The target was a transposase IS200-like domain-containing protein: MPVRFQHDQQPNSIYFVTFTCYKWLPLFRETNAYDAVYKWFDSLYRNNIYVTGYVIMPNHVHALLYFPQMPKSLNTIIGNAKRFLAYQIIRRLEEKKPLTCWIHCMPV

The starting antibody Fv, numbered sequentially along each chain, was: VH: EVQLVESGGGLVQPGGSLRLSCAASGYTFSYYEMNWVRQAPGKGLEWVGMIDVDDDKTRYNQKFKDRFTISVDKSKNTLYLQMNSLRAEDTAVYYCARDLEELDPGDFAYWGQGTLVTVSS VL: DIQMTQSPSSLSASVGDRVTITCRASKTIIDFLAWYQQKPGKAPKLLIYSADELQSGVPSRFSGSGSGTDFTLTISSLQPEDFATYYCQQPIYDPSTFGQGTKVEIK

The predicted pose of the binder on its target:
Amino acid sequence: MPVRFQHDQQPNSIYFVTFTCYKWLPLFRETNAYDAVYKWFDSLYRNNIYVTGYVIMPNHVHALLYFPQMPKSLNTIIGNAKRFLAYQIIRRLEEKKPLTCWIHCMPV
Amino acid sequence: EVQLVESGGGLVQPGGSLRLSCAASGYTFSYYEMNWVRQAPGKGLEWVGMIDVDDDKTRYNQKFKDRFTISVDKSKNTLYLQMNSLRAEDTAVYYCARDLEELDPGDFAYWGQGTLVTVSS
Amino acid sequence: DIQMTQSPSSLSASVGDRVTITCRASKTIIDFLAWYQQKPGKAPKLLIYSADELQSGVPSRFSGSGSGTDFTLTISSLQPEDFATYYCQQPIYDPSTFGQGTKVEIK
């Protein structure tokens, strides 16, 4: 059988990931969405993915993720995380009706 | 494998109360958000609210917040909808639904069969 | 509340036809859109999530497209078992809202 070209994803590996808010706006601070980041980390632990280091800034998050196994592709895991964090920020901007900067909080 | 079974529907008079149950099995109950969705006869779907089973945080369609309460019993893997001050317009089939994956925003991949609530004199 | 407007409200088509249903959101929902199929007396069934992601076990004749406010569900070759009402849904703004439904009848 011919060998199919695969993405360079390996179990027992560490990956560096970054989420940046639209136009570098401090949306984690404005929405107080730090608990959503920790909720995402808890979900990773439940799925045997380990956060070995992280920083949460008002306008972005960096994390080092250890994958002892790779049950899903990295793109799927990161896509789900982006979707979740964007959704949490967007909803919290809606709840803070005096804050009018929601249009700048849309992930791509 | 995932199964959701509603119960507790029936006939109730206006102003009455009813508690619906949704028994969940085939997955880790505390990992997922659970939702109630209703459908009046011949009408479309209407989201009632949800609970994050892990931390008991709820969100409601504001239309129902004063009259309906969502709760869970983690030891029984059971979701509840307490409905008070019922009106004729609350007549509907009530479904419980689970999100597709953990942290999914509300793509309802698993549904129960529904339980009919009829509010009538 | 985000209004979800489906078009058409109903349609009739023959087995083998290509069927297109549209859904418009009253403001941008990015790609957070789901499609459901519901047959009489049954619970809804998730077909598509994230605008274009096919749910497990759903036939490949179903596909979704769109982003922002305008979305489309396509059935490439209509089958007799596809007689149903179809709903779109946005899940990200409270309250989560559904379109009014599109009834698909087979001639």
């Amino acid at each position: 059988m011919p060998v199919r070209f695969q993405h360079d994803q390996q179990p027992n590996s560490i990956y560096f990931v970054t989420f940046t808010c639209y136009k570098w706006l401090p949306l984690f601070r404005e929405t107080n969405a730090y608990d959503a980041v920790y909720k995402w980390f808890d979900s990773l632990y439940r799925n045997n993915i380990y956060v070995t280091g992280y920083v949460i800034m008002p306008n972005h998050v960096h994390a080092l993720l250890y994958f002892p196994q790779m049950p899903k592709s990295l793109n799927t895991i990161i896509g789900n995380a982006k979707r979740f964090l964007a959704y949490q920020i967007i909803r919290r901007l809606e709840e803070k009706k005096p804050l009018t900067c929601w249009i700048h909080c849309m992930p791509v | 494998e995932v199964q959701l079974v509603e119960s507790g529907g029936g006939l109730v008079q206006p102003g009455g109360s009813l508690r619906l149950s949704c028994a969940a099995s085939g997955y880790t109950f505390s990992y997922y958000e659970m939702n109630w969705v209703r459908q009046a006869p011949g009408k479309g779907l209407e989201w009632v609210g949800m609970i994050d089973v892990d931390d008991d945080k709820t969100r409601y369609n504001q239309k129902f917040k004063d009259r309906f309460t969502i709760s869970v019993d983690k030891s029984k893997n059971t979701l509840y909808l307490q409905m008070n001050s019922l009106r004729a317009e609350d007549t509907a089939v009530y479904y419980c639904a689970r999100d597709l994956e953990e942290l999914d925003p509300g793509d309802f991949a698993y549904w129960g069969q529904g339980t009919l609530v009829t509010v009538s004199s | 509340d985000i209004q979800m407007t489906q078009s058409p409200s109903s349609l009739s088509a023959s087995v083998g036809d290509r069927v297109t249903i549209t859904c418009r959101a009253s403001k941008t929902i990015i790609d957070f859109l789901a499609w459901y199929q519901q047959k009489p007396g049954k619970a809804p069934k998730l077909l598509i999530y994230s605008a274009d992601e096919l749910q497990s076990g759903v036939p490949s004749r179903f596909s979704g497209s769109g982003s922002g406010t305008d979305f489309t569900l396509t059935i490439s070759s209509l089958q007799p078992e596809d007689f149903a009402t179809y709903y779109c849904q946005q899940p990200i703004y409270d309250p989560s809202t559904f379109g009014q439904g599109t009834k698909v009848e087979i001639k």

All structures and effects described here were computed by prediction, and none was measured.

The first variant, heavy E102D in CDR-H3 with light I30Y in CDR-L1, merited attention because it greatly improved predicted binding. The shorter aspartate kept the hydrogen bond to target S43 and the salt bridge with target R46, while the tyrosine retained target I90 but gave up M106. The CDR-H3 backbone gained hydrogen bonds to target Y87 and R91, suggesting a better-seated loop. Neither change could be credited alone, and both entered the working design.

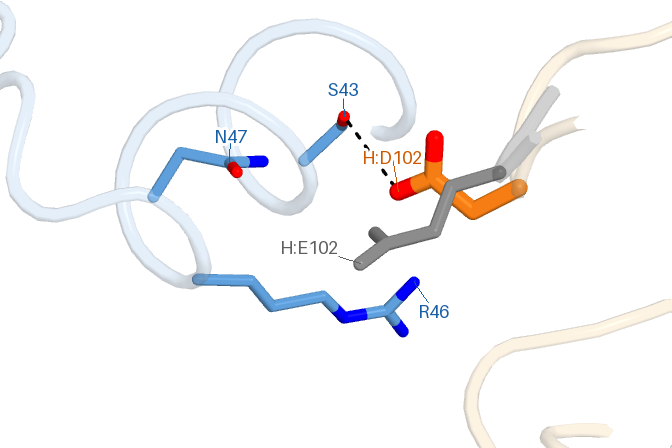
Heavy E102D is shown with target S43, R46 and N47, with the old side chain gray, the new one orange and target residues blue. These views use one predicted model apiece and draw its polar contacts as dashes; some don't hold up in repeat predictions, and the text doesn't count them.

As for heavy D54G in CDR-H2 with light Y93F in CDR-L3, predicted binding got better. Glycine removed a salt bridge with target R46. Phenylalanine lay against target I90 and E94 as tyrosine had, so the hydroxyl appeared dispensable, and neighboring light I92 gained packing with target Y87 and I90. This nonpolar contact may have outweighed the lost charge pair. Both changes were kept.

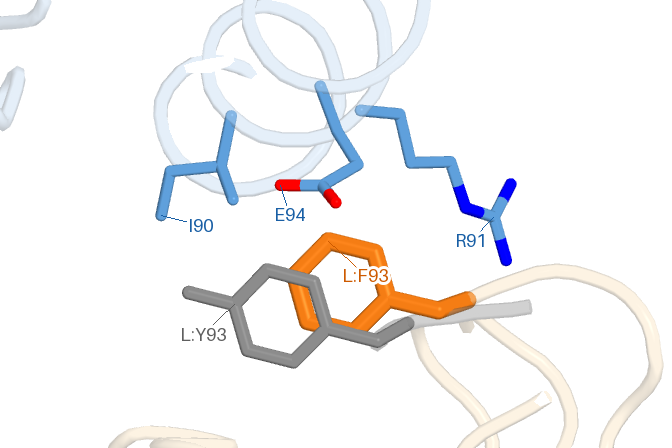
Light Y93F is shown with target I90, R91 and E94.

Under heavy R59K in CDR-H2 with heavy L103G and P105I in CDR-H3, modelled affinity fell sharply. The arginine had been near target R91, the leucine against target S43 and F84, and the proline against target Y87. The variant could not be placed reliably on the target, so lost packing and a more flexible loop were only plausible explanations. It was discarded.

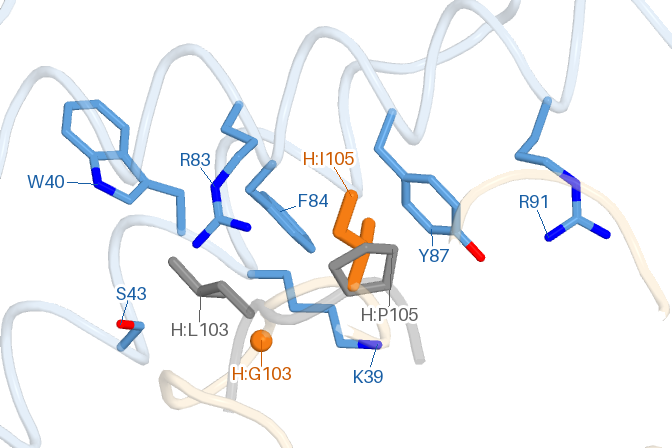
Heavy L103G and P105I are shown with target residues including W40, S43, F84 and Y87.

When heavy Y31S in CDR-H1 and heavy P105Q were introduced into the working design, predicted binding declined. Serine scarcely reached target R46, against which the tyrosine had rested. Glutamine contacted target R83 and F84 in place of proline's partners, Y87 and R91, and the adjacent backbone lost its hydrogen bonds to target Y87. Either the missing aromatic ring or the less constrained loop could have been responsible, and neither change was kept.

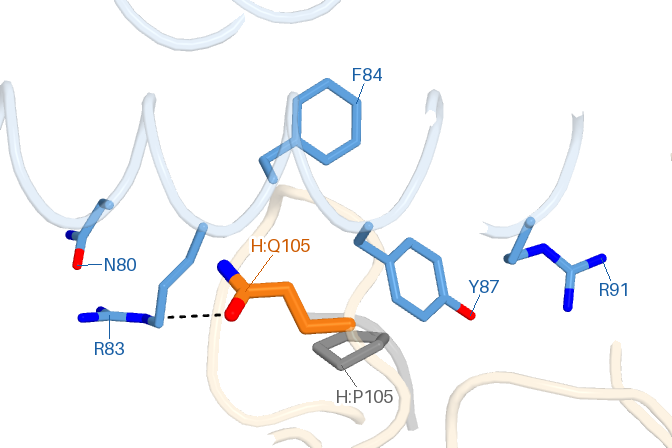
Heavy P105Q is shown with target N80, R83, F84, Y87 and R91.

For predicted binding, light I29V in CDR-L1 with light P91T in CDR-L3 was inconsequential. Light position 29 had no persistent target contact in either form. Threonine lost proline's backbone hydrogen bond to target R91, and CDR-H3 backbone bonds also disappeared. New salt bridges, from heavy E101 to target K72 and light D94 to target R91, may have compensated. The working design was unchanged.

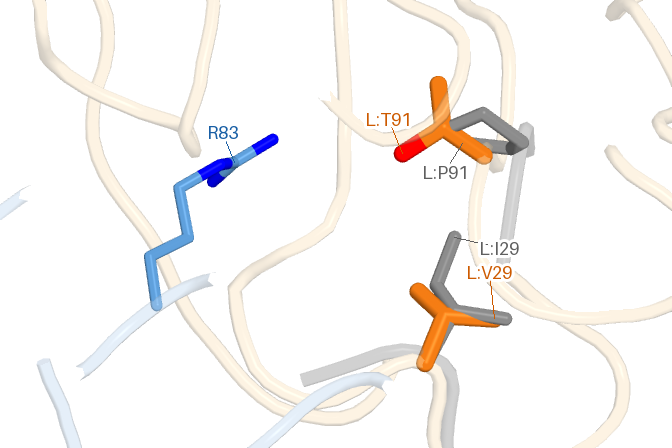
Light P91T and I29V are shown with target R83.

The next changes were heavy E101V and P105E in CDR-H3 with light F32L in CDR-L1, and the predicted hold on the target was far looser. Heavy E101 had only grazed the target, whereas heavy P105 and light F32 had both pressed against target Y87. Disturbing the rings around that tyrosine was a possible cause, although no dependable pose emerged to confirm it. The variant was set aside.

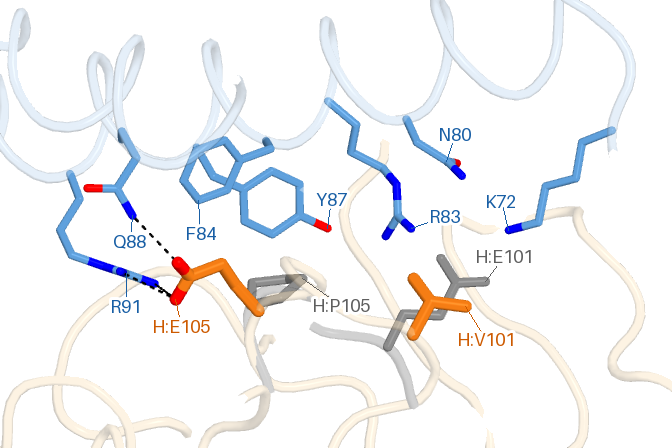
Heavy P105E and E101V are shown with target residues including K72, N80, Y87 and R91.

Heavy E101D with light F32G was of interest because it impaired predicted binding. The aspartate remained peripheral, near target N80. Glycine removed the ring that had covered target R83 and Y87, and hydrogen bonds to both were lost elsewhere. The missing ring seemed the likelier cause, though it was not tested alone. Neither change was retained.

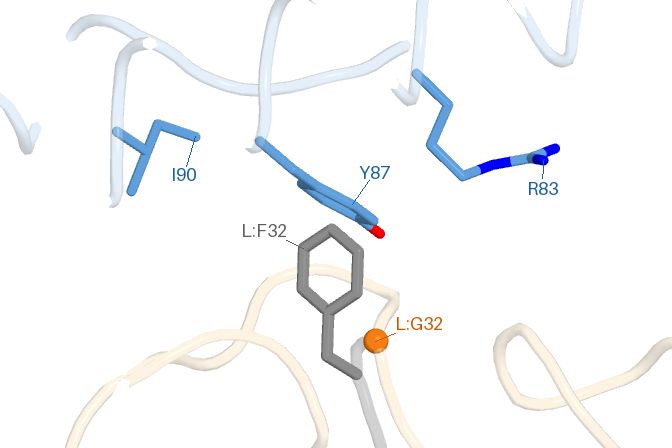
Light F32G is shown with target R83, Y87 and I90.

In the case of heavy R59L and L103D with light Y30F, predicted binding got much worse. No reliable pose was obtained. Phenylalanine preserved the ring that had met target I90, but aspartate put a charge where leucine had fitted against target S43 and F84. Burying a carboxylate there would probably be costly, although replacing the arginine near target R91 may also have mattered. The variant was dropped.

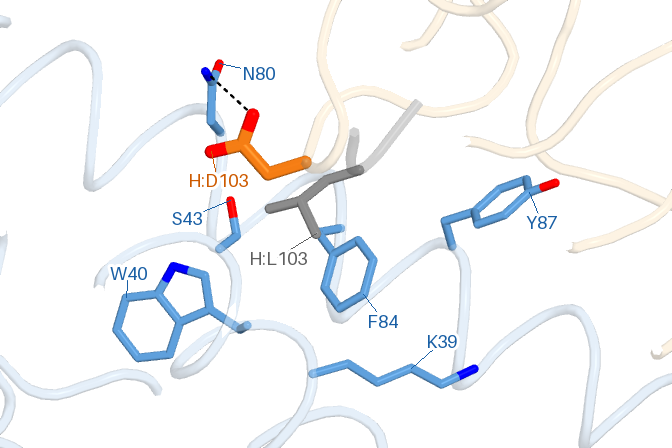
Heavy L103D is shown with target residues including W40, S43, F84 and Y87.

Under heavy R59H with light D31E in CDR-L1, computed affinity moved downward. Histidine removed a positive charge near target R91 but made no lasting contact. Glutamate did not reproduce aspartate's salt bridge with target R83, suggesting that side-chain length mattered as well as charge. Target R83 paired with heavy D104 instead, and light I92 lost its packing with target I90. The working design stayed as it was.

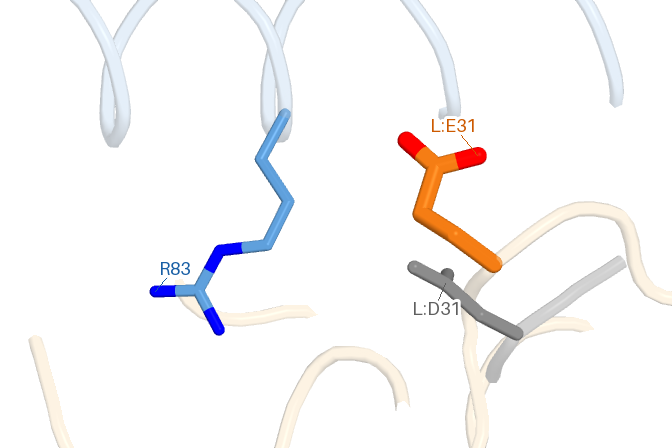
Light D31E is shown with target R83.

When heavy E33H in CDR-H1 and heavy E101T and D104L in CDR-H3 were introduced, predicted binding improved. Histidine gave up a salt bridge with target K39, and threonine only brushed target N80. Leucine packed against target R83 and Y87, where aspartate had offered a backbone hydrogen bond to Y87. The pose shifted, with heavy R59 gaining a hydrogen bond to target Y87 and light D94 a salt bridge with target R91, while light D31 lost its bridge to target R83. Leucine plausibly suited the target's aromatic ring and the aliphatic stem of its arginine, but its contribution was not isolated. All three changes were carried forward.

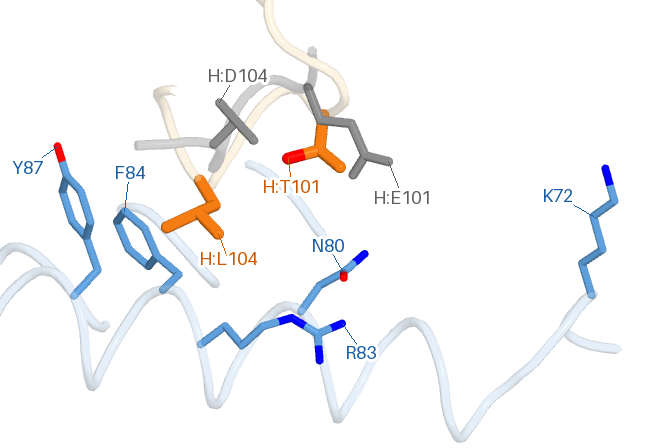
Heavy D104L and E101T are shown with target K72, N80, R83, F84 and Y87.

For predicted binding, heavy V53P in CDR-H2 with light P91T made no appreciable difference. Heavy position 53 formed no stable target contact, and light position 91 only skimmed target Y87 before and after. This agreed with the earlier tolerance of light P91T. Neither change was adopted.

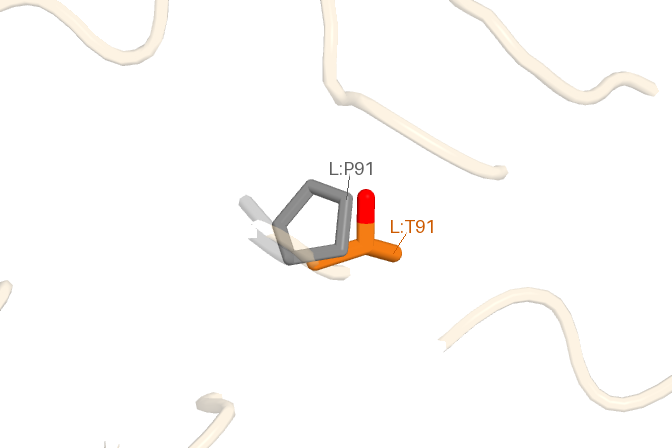
Light P91T is shown, with no target residue close enough to be drawn.

With heavy R59L and the CDR-L3 change light I92W, the modelled hold was far looser. Leucine could not supply arginine's hydrogen bond to target Y87. Isoleucine had spanned target Y87, I90 and R91, whereas tryptophan engaged only Y87, and light F93 also lost target I90. The bulky indole may have fitted poorly against this helix, compounding the lost hydrogen bond. The variant was rejected.

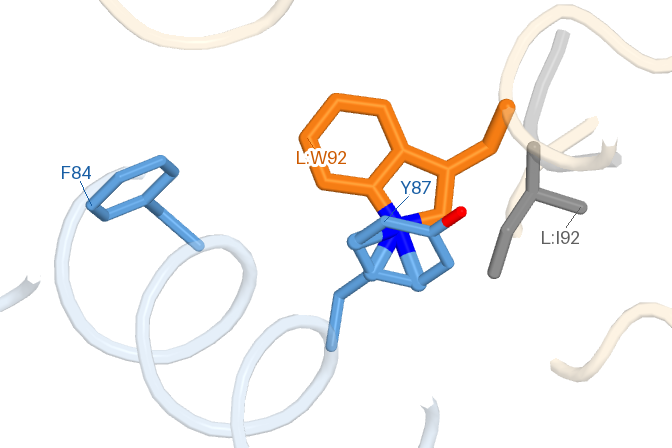
Light I92W is shown with target F84 and Y87, with the old binder laid onto the new pose.

Heavy Y31R with light F32V was notable because it severely impaired predicted binding. Arginine still lay against target R46, as tyrosine had, but now brought like charges together. Valine kept phenylalanine's contact with target Y87 but no longer reached A86, and heavy R59 and P105 lost their contacts with target Y87. Repulsion and reduced packing could both have contributed. Neither change was kept.

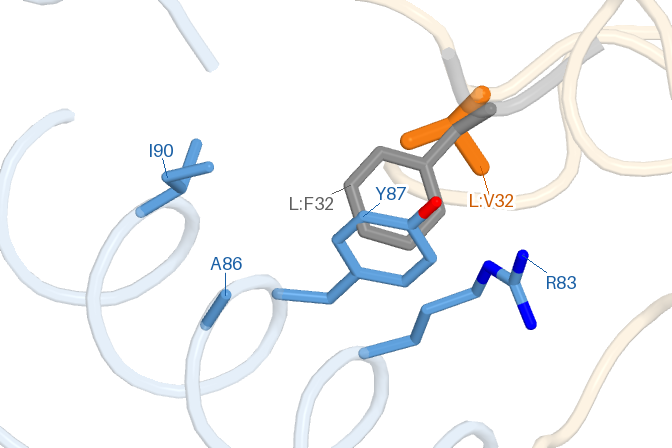
Light F32V is shown with target R83, A86, Y87 and I90.

As for heavy T101I with light Y30W, predicted binding got worse. Isoleucine made fuller contact with target N80 than threonine had, and tryptophan rested on target I90 like the tyrosine before it. The contacts did not explain the decline, and the working design was retained.

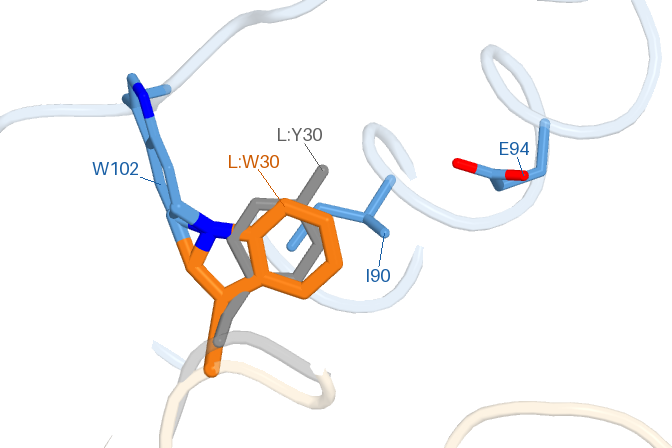
Light Y30W is shown with target I90, E94 and W102.

Under heavy D102W with light Y30W, expected affinity dropped steeply. The light-chain tryptophan again met target I90. The heavy-chain tryptophan lay against target R46 and N47, sacrificing aspartate's hydrogen bonds to target S43 and R46 and its salt bridge with R46. Since the preceding variant shared light Y30W and suffered less, losing these polar contacts probably added to the damage. This variant was also discarded.

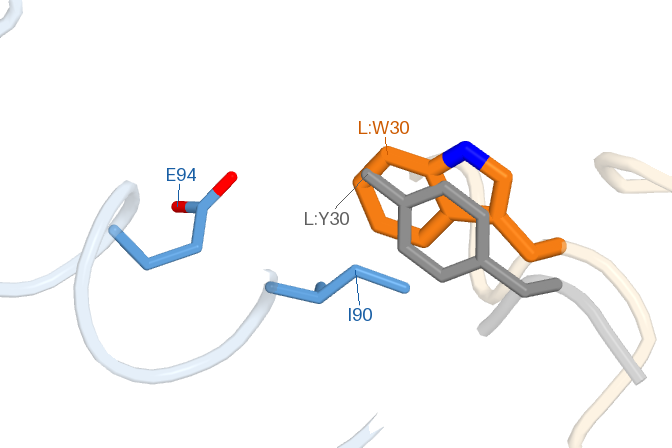
Light Y30W is shown with target I90 and E94.

The best design overall carried heavy E33H, D54G, E101T, E102D and D104L with light I30Y and Y93F, and was predicted to bind far better than the starting Fv. Its sequence was: VH: EVQLVESGGGLVQPGGSLRLSCAASGYTFSYYHMNWVRQAPGKGLEWVGMIDVGDDKTRYNQKFKDRFTISVDKSKNTLYLQMNSLRAEDTAVYYCARDLTDLLPGDFAYWGQGTLVTVSS VL: DIQMTQSPSSLSASVGDRVTITCRASKTIYDFLAWYQQKPGKAPKLLIYSADELQSGVPSRFSGSGSGTDFTLTISSLQPEDFATYYCQQPIFDPSTFGQGTKVEIK

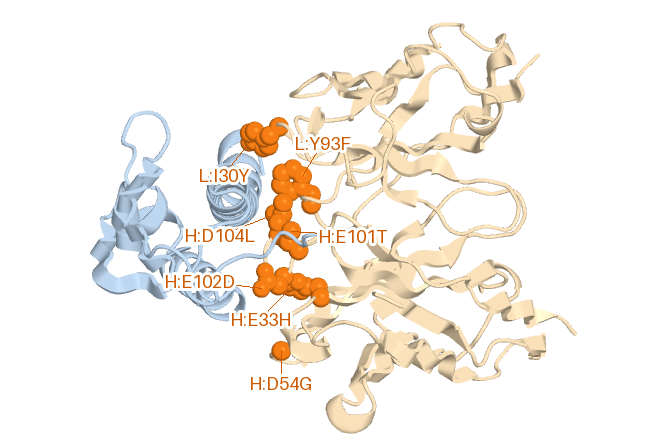
The final complex is shown with the target pale blue, the binder pale orange and side chains that differ from the start as orange spheres.

The predictions favored a binder that covered the target's helical surface around F84, Y87 and I90 with closely fitting nonpolar side chains. In CDR-H3, this meant leucine at heavy 103 against target W40 and F84, with leucine at heavy 104 and proline at heavy 105 against target Y87. The light chain completed the patch with aromatic Y30, F32 and F93 and branched I92. Around it, the favored design offered target S43 and R46 a short acid at heavy 102, with heavy Y31 also resting on R46. Heavy R59 hydrogen-bonded to target Y87, and light E53, D94 and K27 paired with target R83, R91 and E94, respectively.

The predictions disfavored variants that shrank light F32, replaced heavy Y31, R59, L103 or P105, or placed tryptophan at heavy 102, light 30 or light 92. Salt bridges from heavy 33 and 54 appeared expendable, and light 29, light 91 and heavy 53 tolerated the changes tried. Because every variant combined changes, these preferences for individual positions remained inferences.